The target, a bacterial cyclic nucleotide-binding domain-containing protein: MSELARIETVVFLQSVDVFSYCKAEEVLRIAAIAQERSVAAGEKIYSANEPAEAMFCVVRGSVKVEPGNGETKIVGPLATFGGVDILRSRLRTTSATAETDTLLLAIESDDLFDLLSNNIEIVKALFRHLIERFQHE
The starting binder, a nanobody: QVQLQESGGGLVQPGGSLRLSCAASGFTDSINVARWYRQAPGEEREFVAFILVDLGETNYADSVKGRFTISRDNGKNTLYLQMNSLKPEDTAVYFCVAGSRTRPRSWGQGTQVTVSS

The two are predicted to dock like this:
Amino acid sequence: MSELARIETVVFLQSVDVFSYCKAEEVLRIAAIAQERSVAAGEKIYSANEPAEAMFCVVRGSVKVEPGNGETKIVGPLATFGGVDILRSRLRTTSATAETDTLLLAIESDDLFDLLSNNIEIVKALFRHLIERFQHE
Amino acid sequence: QVQLQESGGGLVQPGGSLRLSCAASGFTDSINVARWYRQAPGEEREFVAFILVDLGETNYADSVKGRFTISRDNGKNTLYLQMNSLKPEDTAVYFCVAGSRTRPRSWGQGTQVTVSS
């Protein structure tokens, strides 16, 4: 059964950095394709070289992300992971494992791209986020 | 387990109509996203139609706009694809795909649609 009411999902996603330039109506559409995934401590979410089929937002708990040749990163609430792989390529460049019992929102790549193909304003918002990140780095 | 079963395919003459159904079982909550894909022999699978159920928003491939309509049953987890003005180019196996807020997307086995004289 769902752990989040629909409005709680929308409010949560409004606080997620990658969606910060989306309007409320656009966040509603992102929330409408999101699915909850509960992951037990120690359970793998994905492994390197697997097909990249989703991006994830952490609702609660924590996730360890292990790049093949980079530093291990701990991802907590309001952060996202796995999104670069679905935008750049179809293969995972990292492994992700729940450190604690974790609740995620998953956005499957096919759902995301279908949504983007019909919602240019969401595409523009994501692009603005990327440009801002580039300009401040 | 979530299961999707397509039905309603068959042989039809050009200009004809078919209505495909996709019966979904094993969901504990309402379907929130659904799609139809099709695959012709020797070709890659092609997007046909998408519905975002909670918002009532739909999207279609350019090749089927104005001819096909995706919908769902109000009281059941059943999806439909109404196909009008069918052309030989629409010949393919049609697959439904659906999920919910708590269940990942699942694929049906497909139903054959053949449009020929």

Proteins of this family typically sense small signaling nucleotides such as cAMP. The nanobody sits on a surface built from three stretches of the target: the N-terminal segment (S2, L4, R6, T9), a helix and the strand after it (L28 to E36), and a second strand and helix (E108 to N119). The surface is strongly charged. E108, D110, D111 and D114 form an acidic patch, R6 and R29 are basic, and L28, A32 and I33 offer some greasy area. Three binder loops cover it: CDR1 (around N32 to R35), CDR2 (around F50 to N59) and CDR3 (around G99 to R105). Binder residues are numbered sequentially along the chain.

The structures and the effects described here are computed, not measured; they are plausible model predictions that no experiment has checked.

The opening mutant carries two CDR3 substitutions, G99->K and R103->T. In the starting design, G99 has no lasting contact with the target, and R103 only grazes Q35. The mutant scores far above the start and becomes the running best. K99 now forms salt bridges with the target's E108 and D111, while the backbone of T103 hydrogen-bonds to Q35. A positive side chain facing acidic residues is a likely source of the gain, though this pair alone cannot divide the credit.

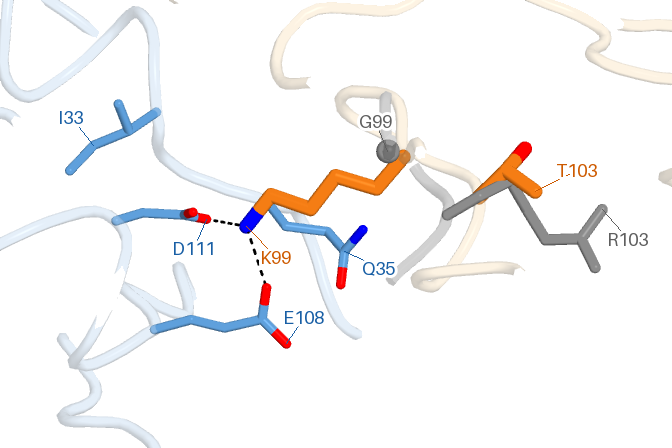
G99->K and R103->T beside the target's I33, Q35, E108 and D111, with the old side chains in gray, the new ones in orange and the target's residues in blue. Throughout, dashed lines are the polar contacts of just the one model drawn; the description keeps to bonds found in a majority of the models.

The next mutant tests position 99 by itself, with K99->G. The lysine being removed holds the salt bridges to E108 and D111. Predicted affinity decreases sharply, and K99 stays. Glycine leaves those two acids without their partner, and nearby R35 also loses its hydrogen bond to the backbone of D110. With T103 still in place, the drop suggests that the lysine's charge accounts for much of the earlier gain.

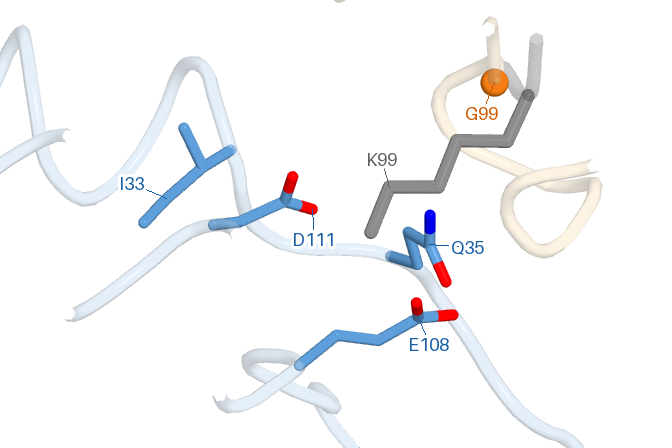
K99->G, near the target's I33, Q35, E108 and D111.

Now D54->E in CDR2 is combined with R101->Q in CDR3. D54 forms a salt bridge with the target's R6. R101 pairs with E36 and hydrogen-bonds to S2 and to the backbone of L4, but it also places its positive charge close to R6. Together the substitutions are computed to be favorable, and both are carried forward. E54 keeps the salt bridge with R6, and Q101 keeps hydrogen bonds to S2, E36 and the L4 backbone. Relief from the like charge near R6 may help, but the two effects are not separated.

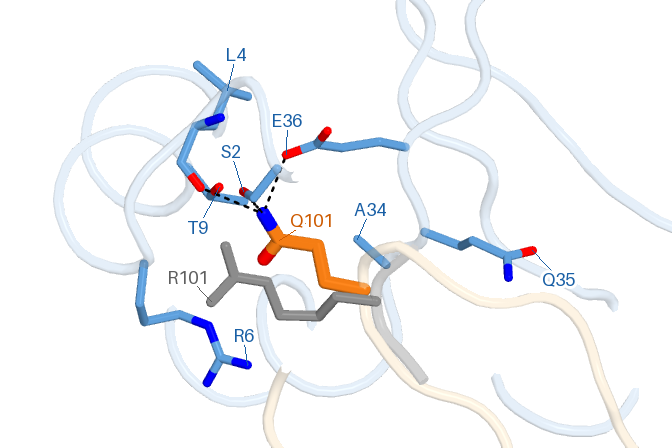
R101->Q, with the target's S2, L4, R6, T9, A34, Q35 and E36.

Two CDR2 substitutions follow, E57->W and N59->H. E57 packs against R29 and forms a salt bridge with it; N59 hydrogen-bonds to D114 and S117. The mutant scores far below the running best, which is kept. The model does not place the new side chains reliably, so their contacts cannot be described. One inference is that tryptophan, having no negative charge, cannot replace the salt bridge to R29; what the histidine contributes is unknown.

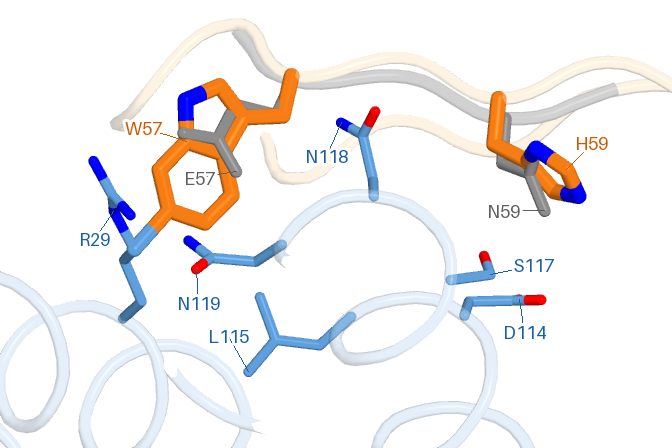
E57->W and N59->H, around the target's R29, D114, L115, S117, N118 and N119.

Another pair joins L52->F in CDR2 to R105->I in CDR3. L52 rests against A32, while R105 forms salt bridges with E108, D110 and D111. Predicted binding is greatly reduced, and neither substitution is kept. Again the modelled position of the new residues is too uncertain to interpret. Isoleucine cannot pair with the acids as arginine does, which may explain much of the loss, but the larger phenylalanine could also contribute.

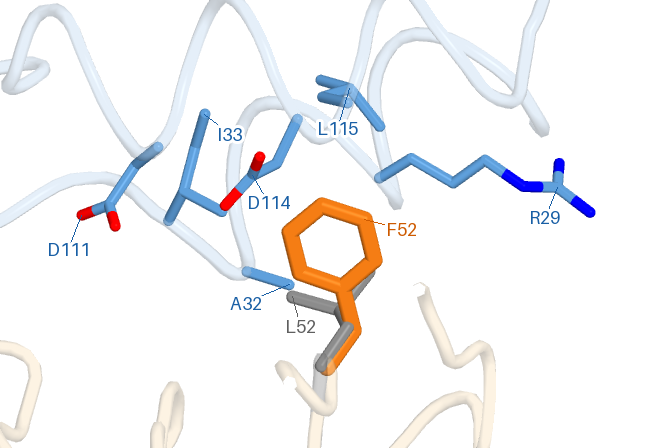
L52->F, with the target's R29, A32, I33, D111, D114 and L115.

R105->L is then made alone, replacing the same arginine and its three salt bridges. The change is computed to be strongly unfavorable, so R105 remains. L105 has only a marginal contact with Q35, and the binder's R35 loses its own salt bridge with D110. The likely reason is simple: a greasy side chain leaves the acidic patch unpaired.

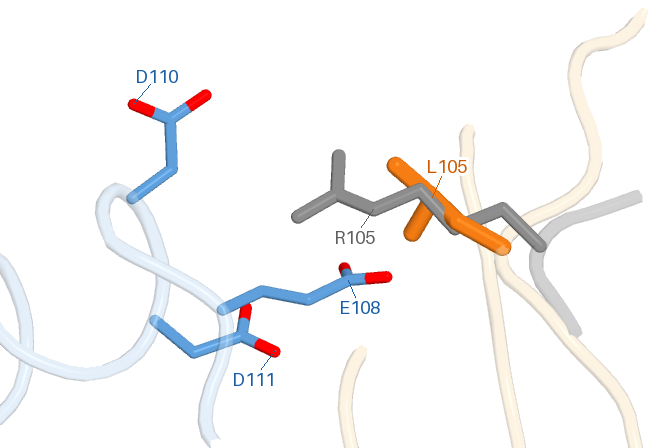
R105->L, facing the target's E108, D110 and D111.

The same R105->L returns with a partner in CDR2, L55->F. L55 packs against R29, and R105 still makes its salt bridges with the acidic patch. Predicted binding is essentially unchanged, and the running best stands. F55 reaches both L28 and R29, while L105 again touches little. Since R105->L alone scores far lower, the larger aromatic surface at 55 probably offsets the lost charge pairs.

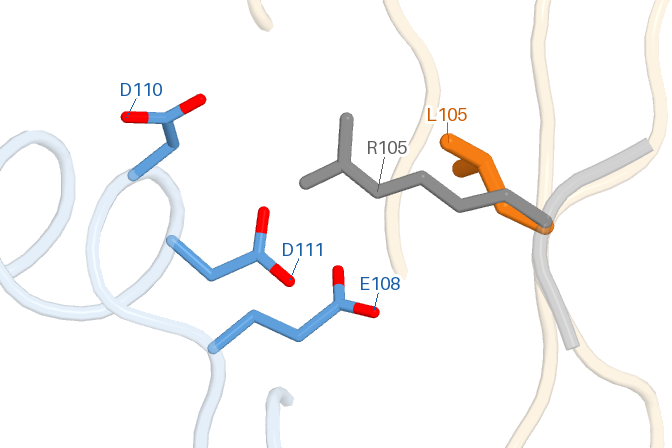
R105->L in the mutant that also carries L55->F, with the target's E108, D110 and D111.

V33->R in CDR1 is paired with T103->E in CDR3. V33 packs on I33 and D111 of the target, and T103 uses its backbone to hydrogen-bond to Q35. This mutant scores far below the running best and is set aside. No trustworthy arrangement of the new side chains emerges, so the contacts do not explain the result. Arginine may simply be too bulky for valine's place, but the glutamate's effect cannot be separated from it.

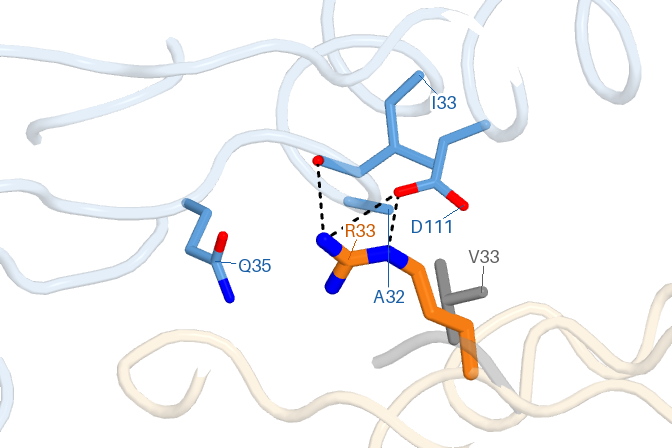
V33->R, next to the target's A32, I33, Q35 and D111.

A single CDR2 substitution, T58->Q, comes next. T58 meets the target through its backbone, which hydrogen-bonds to N118. The predicted affinity barely moves, and T58 is retained. Q58 makes the same backbone hydrogen bond, which fits the result: the side chain changes, but the contact does not depend on it.

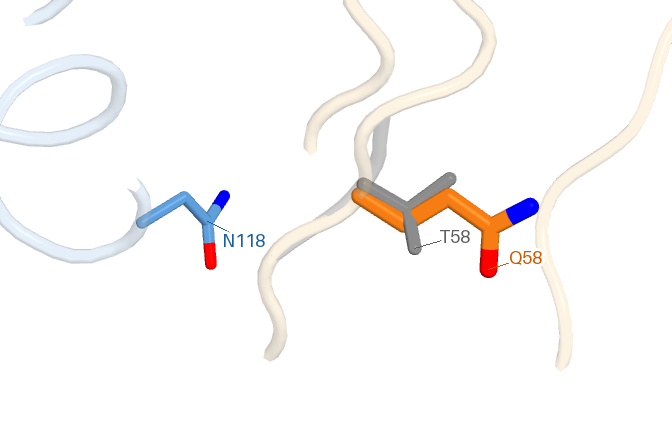
T58->Q, beside the target's N118.

N32->Q in CDR1 and K99->S in CDR3 are tried together. The side chain of N32 hydrogen-bonds to the backbone of A32 and A34, and it packs on A32. K99 hydrogen-bonds to the backbone of I33 and forms salt bridges with E108 and D111. Predicted affinity falls steeply, and both original residues stay. The new contacts are not modelled with confidence. Serine carries no charge to meet the acids, and removing K99 is already costly by itself; the share due to N32->Q remains open.

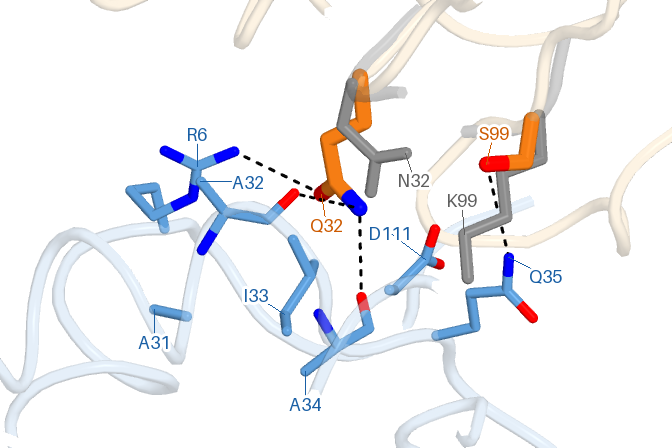
N32->Q and K99->S, with the target's R6, A31, A32, I33, A34, Q35 and D111.

L55->F is now tested alone, with R105 intact. The leucine it replaces packs on R29. The mutant scores above the running best and takes its place, so F55 is carried forward. The phenylalanine packs on L28 as well as R29, and neighboring E57 gains a contact with N118, although N32 gives up its hydrogen bond to the A34 backbone. Broader contact from a larger aromatic side chain is the likely benefit.

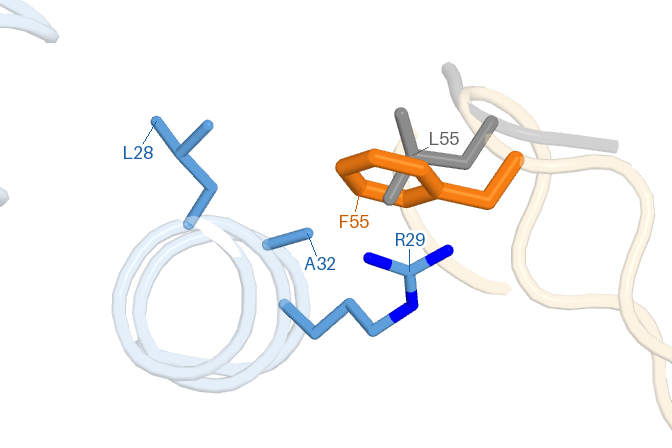
L55->F, over the target's L28, R29 and A32.

In CDR3, S100->P replaces a serine that makes only slight contact with Q35. The substitution is computed to be unfavorable, and S100 remains. P100 does gain a backbone hydrogen bond to Q35, yet V33 loses its packing on I33, and Q101 loses its hydrogen bonds to T9 and the L4 backbone. Proline is stiff, so it may disturb how the neighboring residues settle.

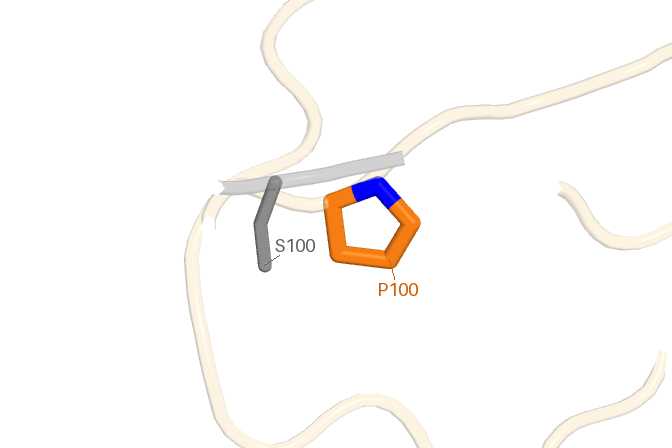
S100->P in CDR3, with no target residue close enough to be drawn.

The next mutant combines E57->I with R105->P. By now E57 touches R29 and N118, forms a salt bridge with R29 and hydrogen-bonds to N119; R105 still engages E108, D110 and D111. Predicted binding is reduced by a large margin, and the running best is unchanged. I57 retains only packing on R29, and P105 barely reaches Q35 and E108. Both substitutions remove a charge that had an opposite partner, a probable cause of the loss, though their shares are not resolved here.

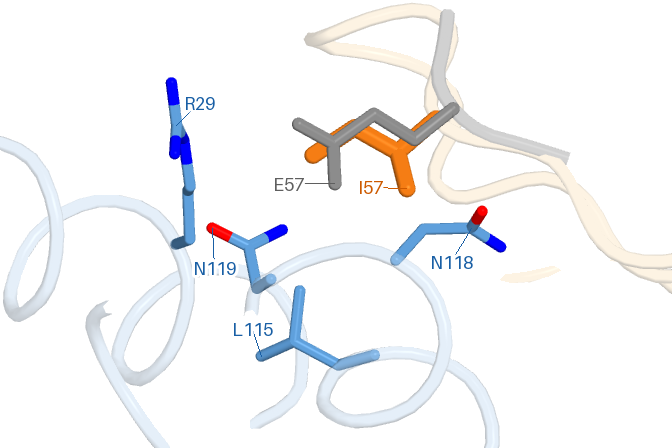
E57->I, with the target's R29, L115, N118 and N119.

F55->D and Q101->S arrive together. F55 packs on L28 and R29. Q101 hydrogen-bonds through its side chain to T9, E36 and the backbone of L4, and through its backbone to E36. The pair scores below the running best and is dropped. D55 gains a salt bridge with R29, but S101 keeps only the backbone pairing with E36. The new charge pair apparently does not make up for the lost aromatic packing and side-chain hydrogen bonds.

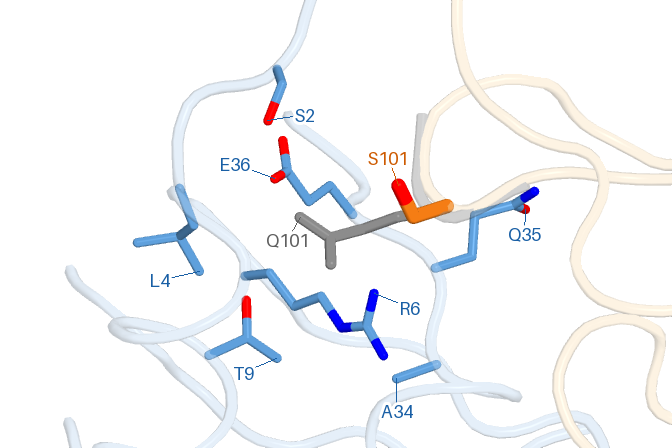
Q101->S, among the target's S2, L4, R6, T9, A34, Q35 and E36.

V33->L in CDR1 is combined with T58->H in CDR2. V33 packs on I33 and D111, and T58 offers its backbone hydrogen bond to N118. Predicted affinity decreases, so neither is adopted. L33 touches the same two residues as valine did, whereas H58 loses the hydrogen bond and just brushes N118. N59 gains hydrogen bonds to S117 and the D114 backbone. The lost bond at 58 may matter, but the contacts do not settle the cause.

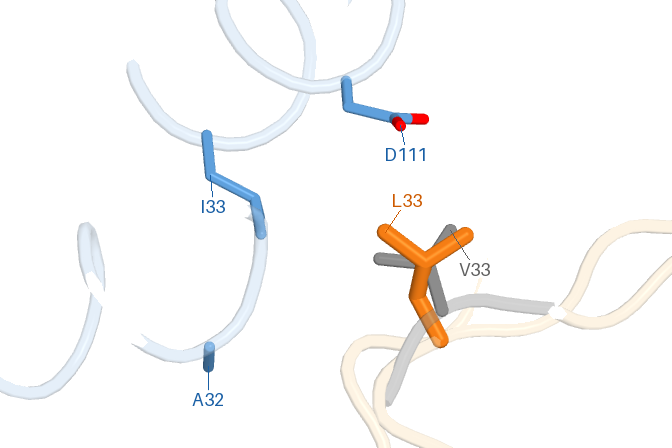
V33->L, near the target's A32, I33 and D111.

E57->I is then tried without a partner. It removes the glutamate that pairs with R29, hydrogen-bonds to N119 and packs on N118. The mutant scores below the running best, and E57 is kept. I57 still packs on R29, and F55 and L52 pick up contacts with A32 and I33, respectively. These gains seem not to repay the lost charge and polar contacts. The fall is smaller than when R105->P came along, which suggests that the proline adds a cost of its own.

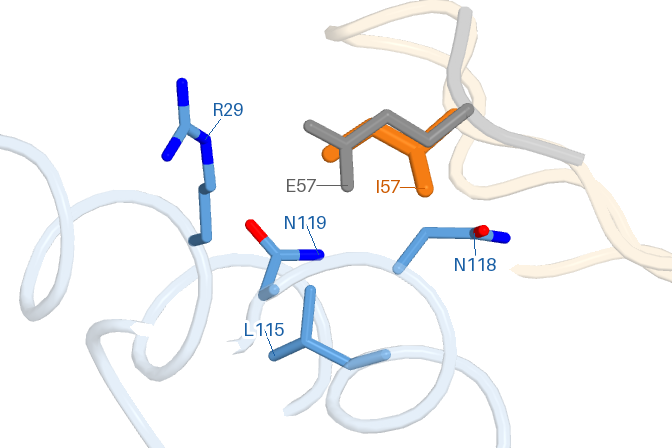
E57->I as a lone substitution, with the target's R29, L115, N118 and N119.

Two CDR1 substitutions are made at once, V33->T and R35->H. V33 packs on I33 and D111; R35 forms salt bridges with D110, D111 and D114 and hydrogen-bonds to the D110 backbone. Together they are computed to be unfavorable, and the running best holds. T33 keeps the packing and adds a hydrogen bond to D111, but H35 retains only a hydrogen bond to D114. Histidine is usually less positively charged than arginine, so weaker pairing with the acids is a reasonable, though unisolated, explanation.

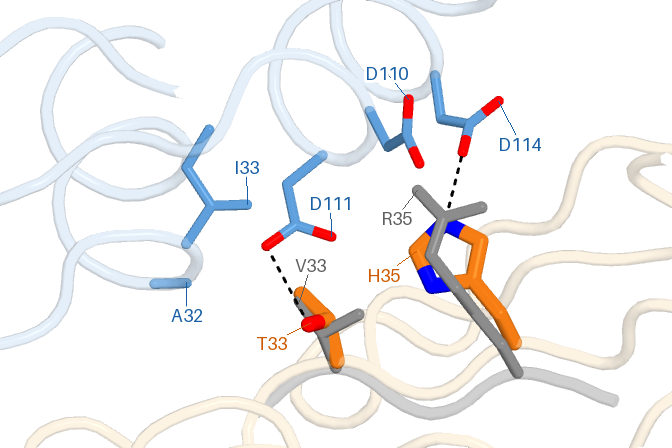
V33->T and R35->H, with the target's A32, I33, D110, D111 and D114.

One more CDR2 pair is F50->D with F55->Y. F50 packs on D114, and F55 packs on L28 and R29. The mutant scores far below the running best and is not carried forward. D50 now sits close to D114 with the same negative charge, while Y55 packs on R29 and A32 but no longer on L28. Repulsion at position 50 is the likelier main cause, although the tyrosine's effect is not separated.

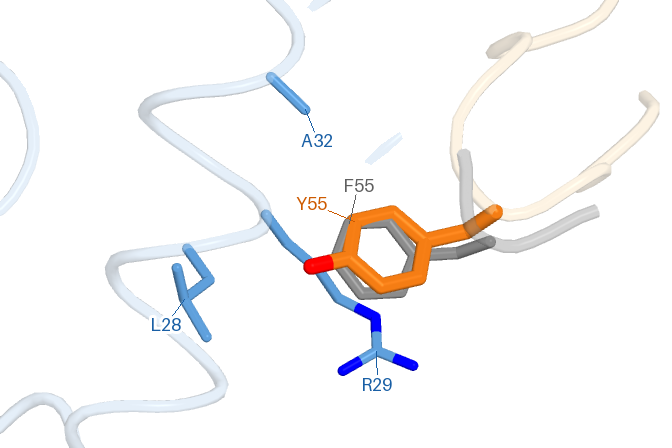
F55->Y, with the target's L28, R29 and A32.

With every mutant compared, the overall best is the one that added L55->F. It carries five substitutions relative to the start, G99->K, R103->T, D54->E, R101->Q and L55->F, and its predicted binding is greatly improved.

The best design: QVQLQESGGGLVQPGGSLRLSCAASGFTDSINVARWYRQAPGEEREFVAFILVEFGETNYADSVKGRFTISRDNGKNTLYLQMNSLKPEDTAVYFCVAKSQTTPRSWGQGTQVTVSS

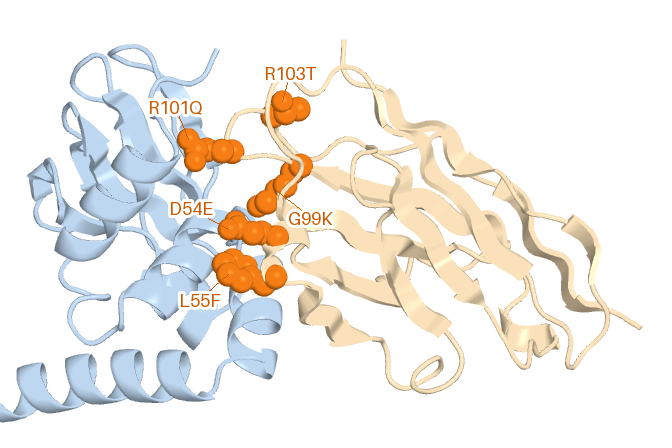
The whole complex, with the target in pale blue, the binder in pale orange and the side chains that differ from the start as orange spheres.

Above all, the predictions favor a binder that answers this target's charges. The acidic patch of E108, D110, D111 and D114 calls for positive side chains. Lysine at 99 and arginine at 105 have the clearest support, since losing either alone is predicted to be very costly. Arginine at 35 appears to serve the same patch, but it was changed only alongside V33. A negative residue at 50, facing D114, is best avoided; the phenylalanine there is the safer choice, with the doubt that its only test included a second substitution.

The basic residues ask for the opposite. Glutamate at 57 suits R29, and isoleucine there is predicted to be worse even by itself. Glutamate at 54 pairs with R6, as aspartate did, so the benefit of its extra length is unproven. At 101, near both R6 and E36, a neutral glutamine that can hydrogen-bond looks suitable; the shorter serine fared worse, though only in a pair.

Position 55 favors a large aromatic side chain over L28 and R29, and phenylalanine has direct support over leucine. Valine at 33 fits beside I33, and no replacement tried there helped, though each came with another change. Asparagine at 32 and leucine at 52 make useful-looking contacts, but their own importance is not isolated. Position 58 tolerates a new side chain when its backbone keeps its hydrogen bond to N118. Proline at 100 is best avoided, even though serine itself touches little.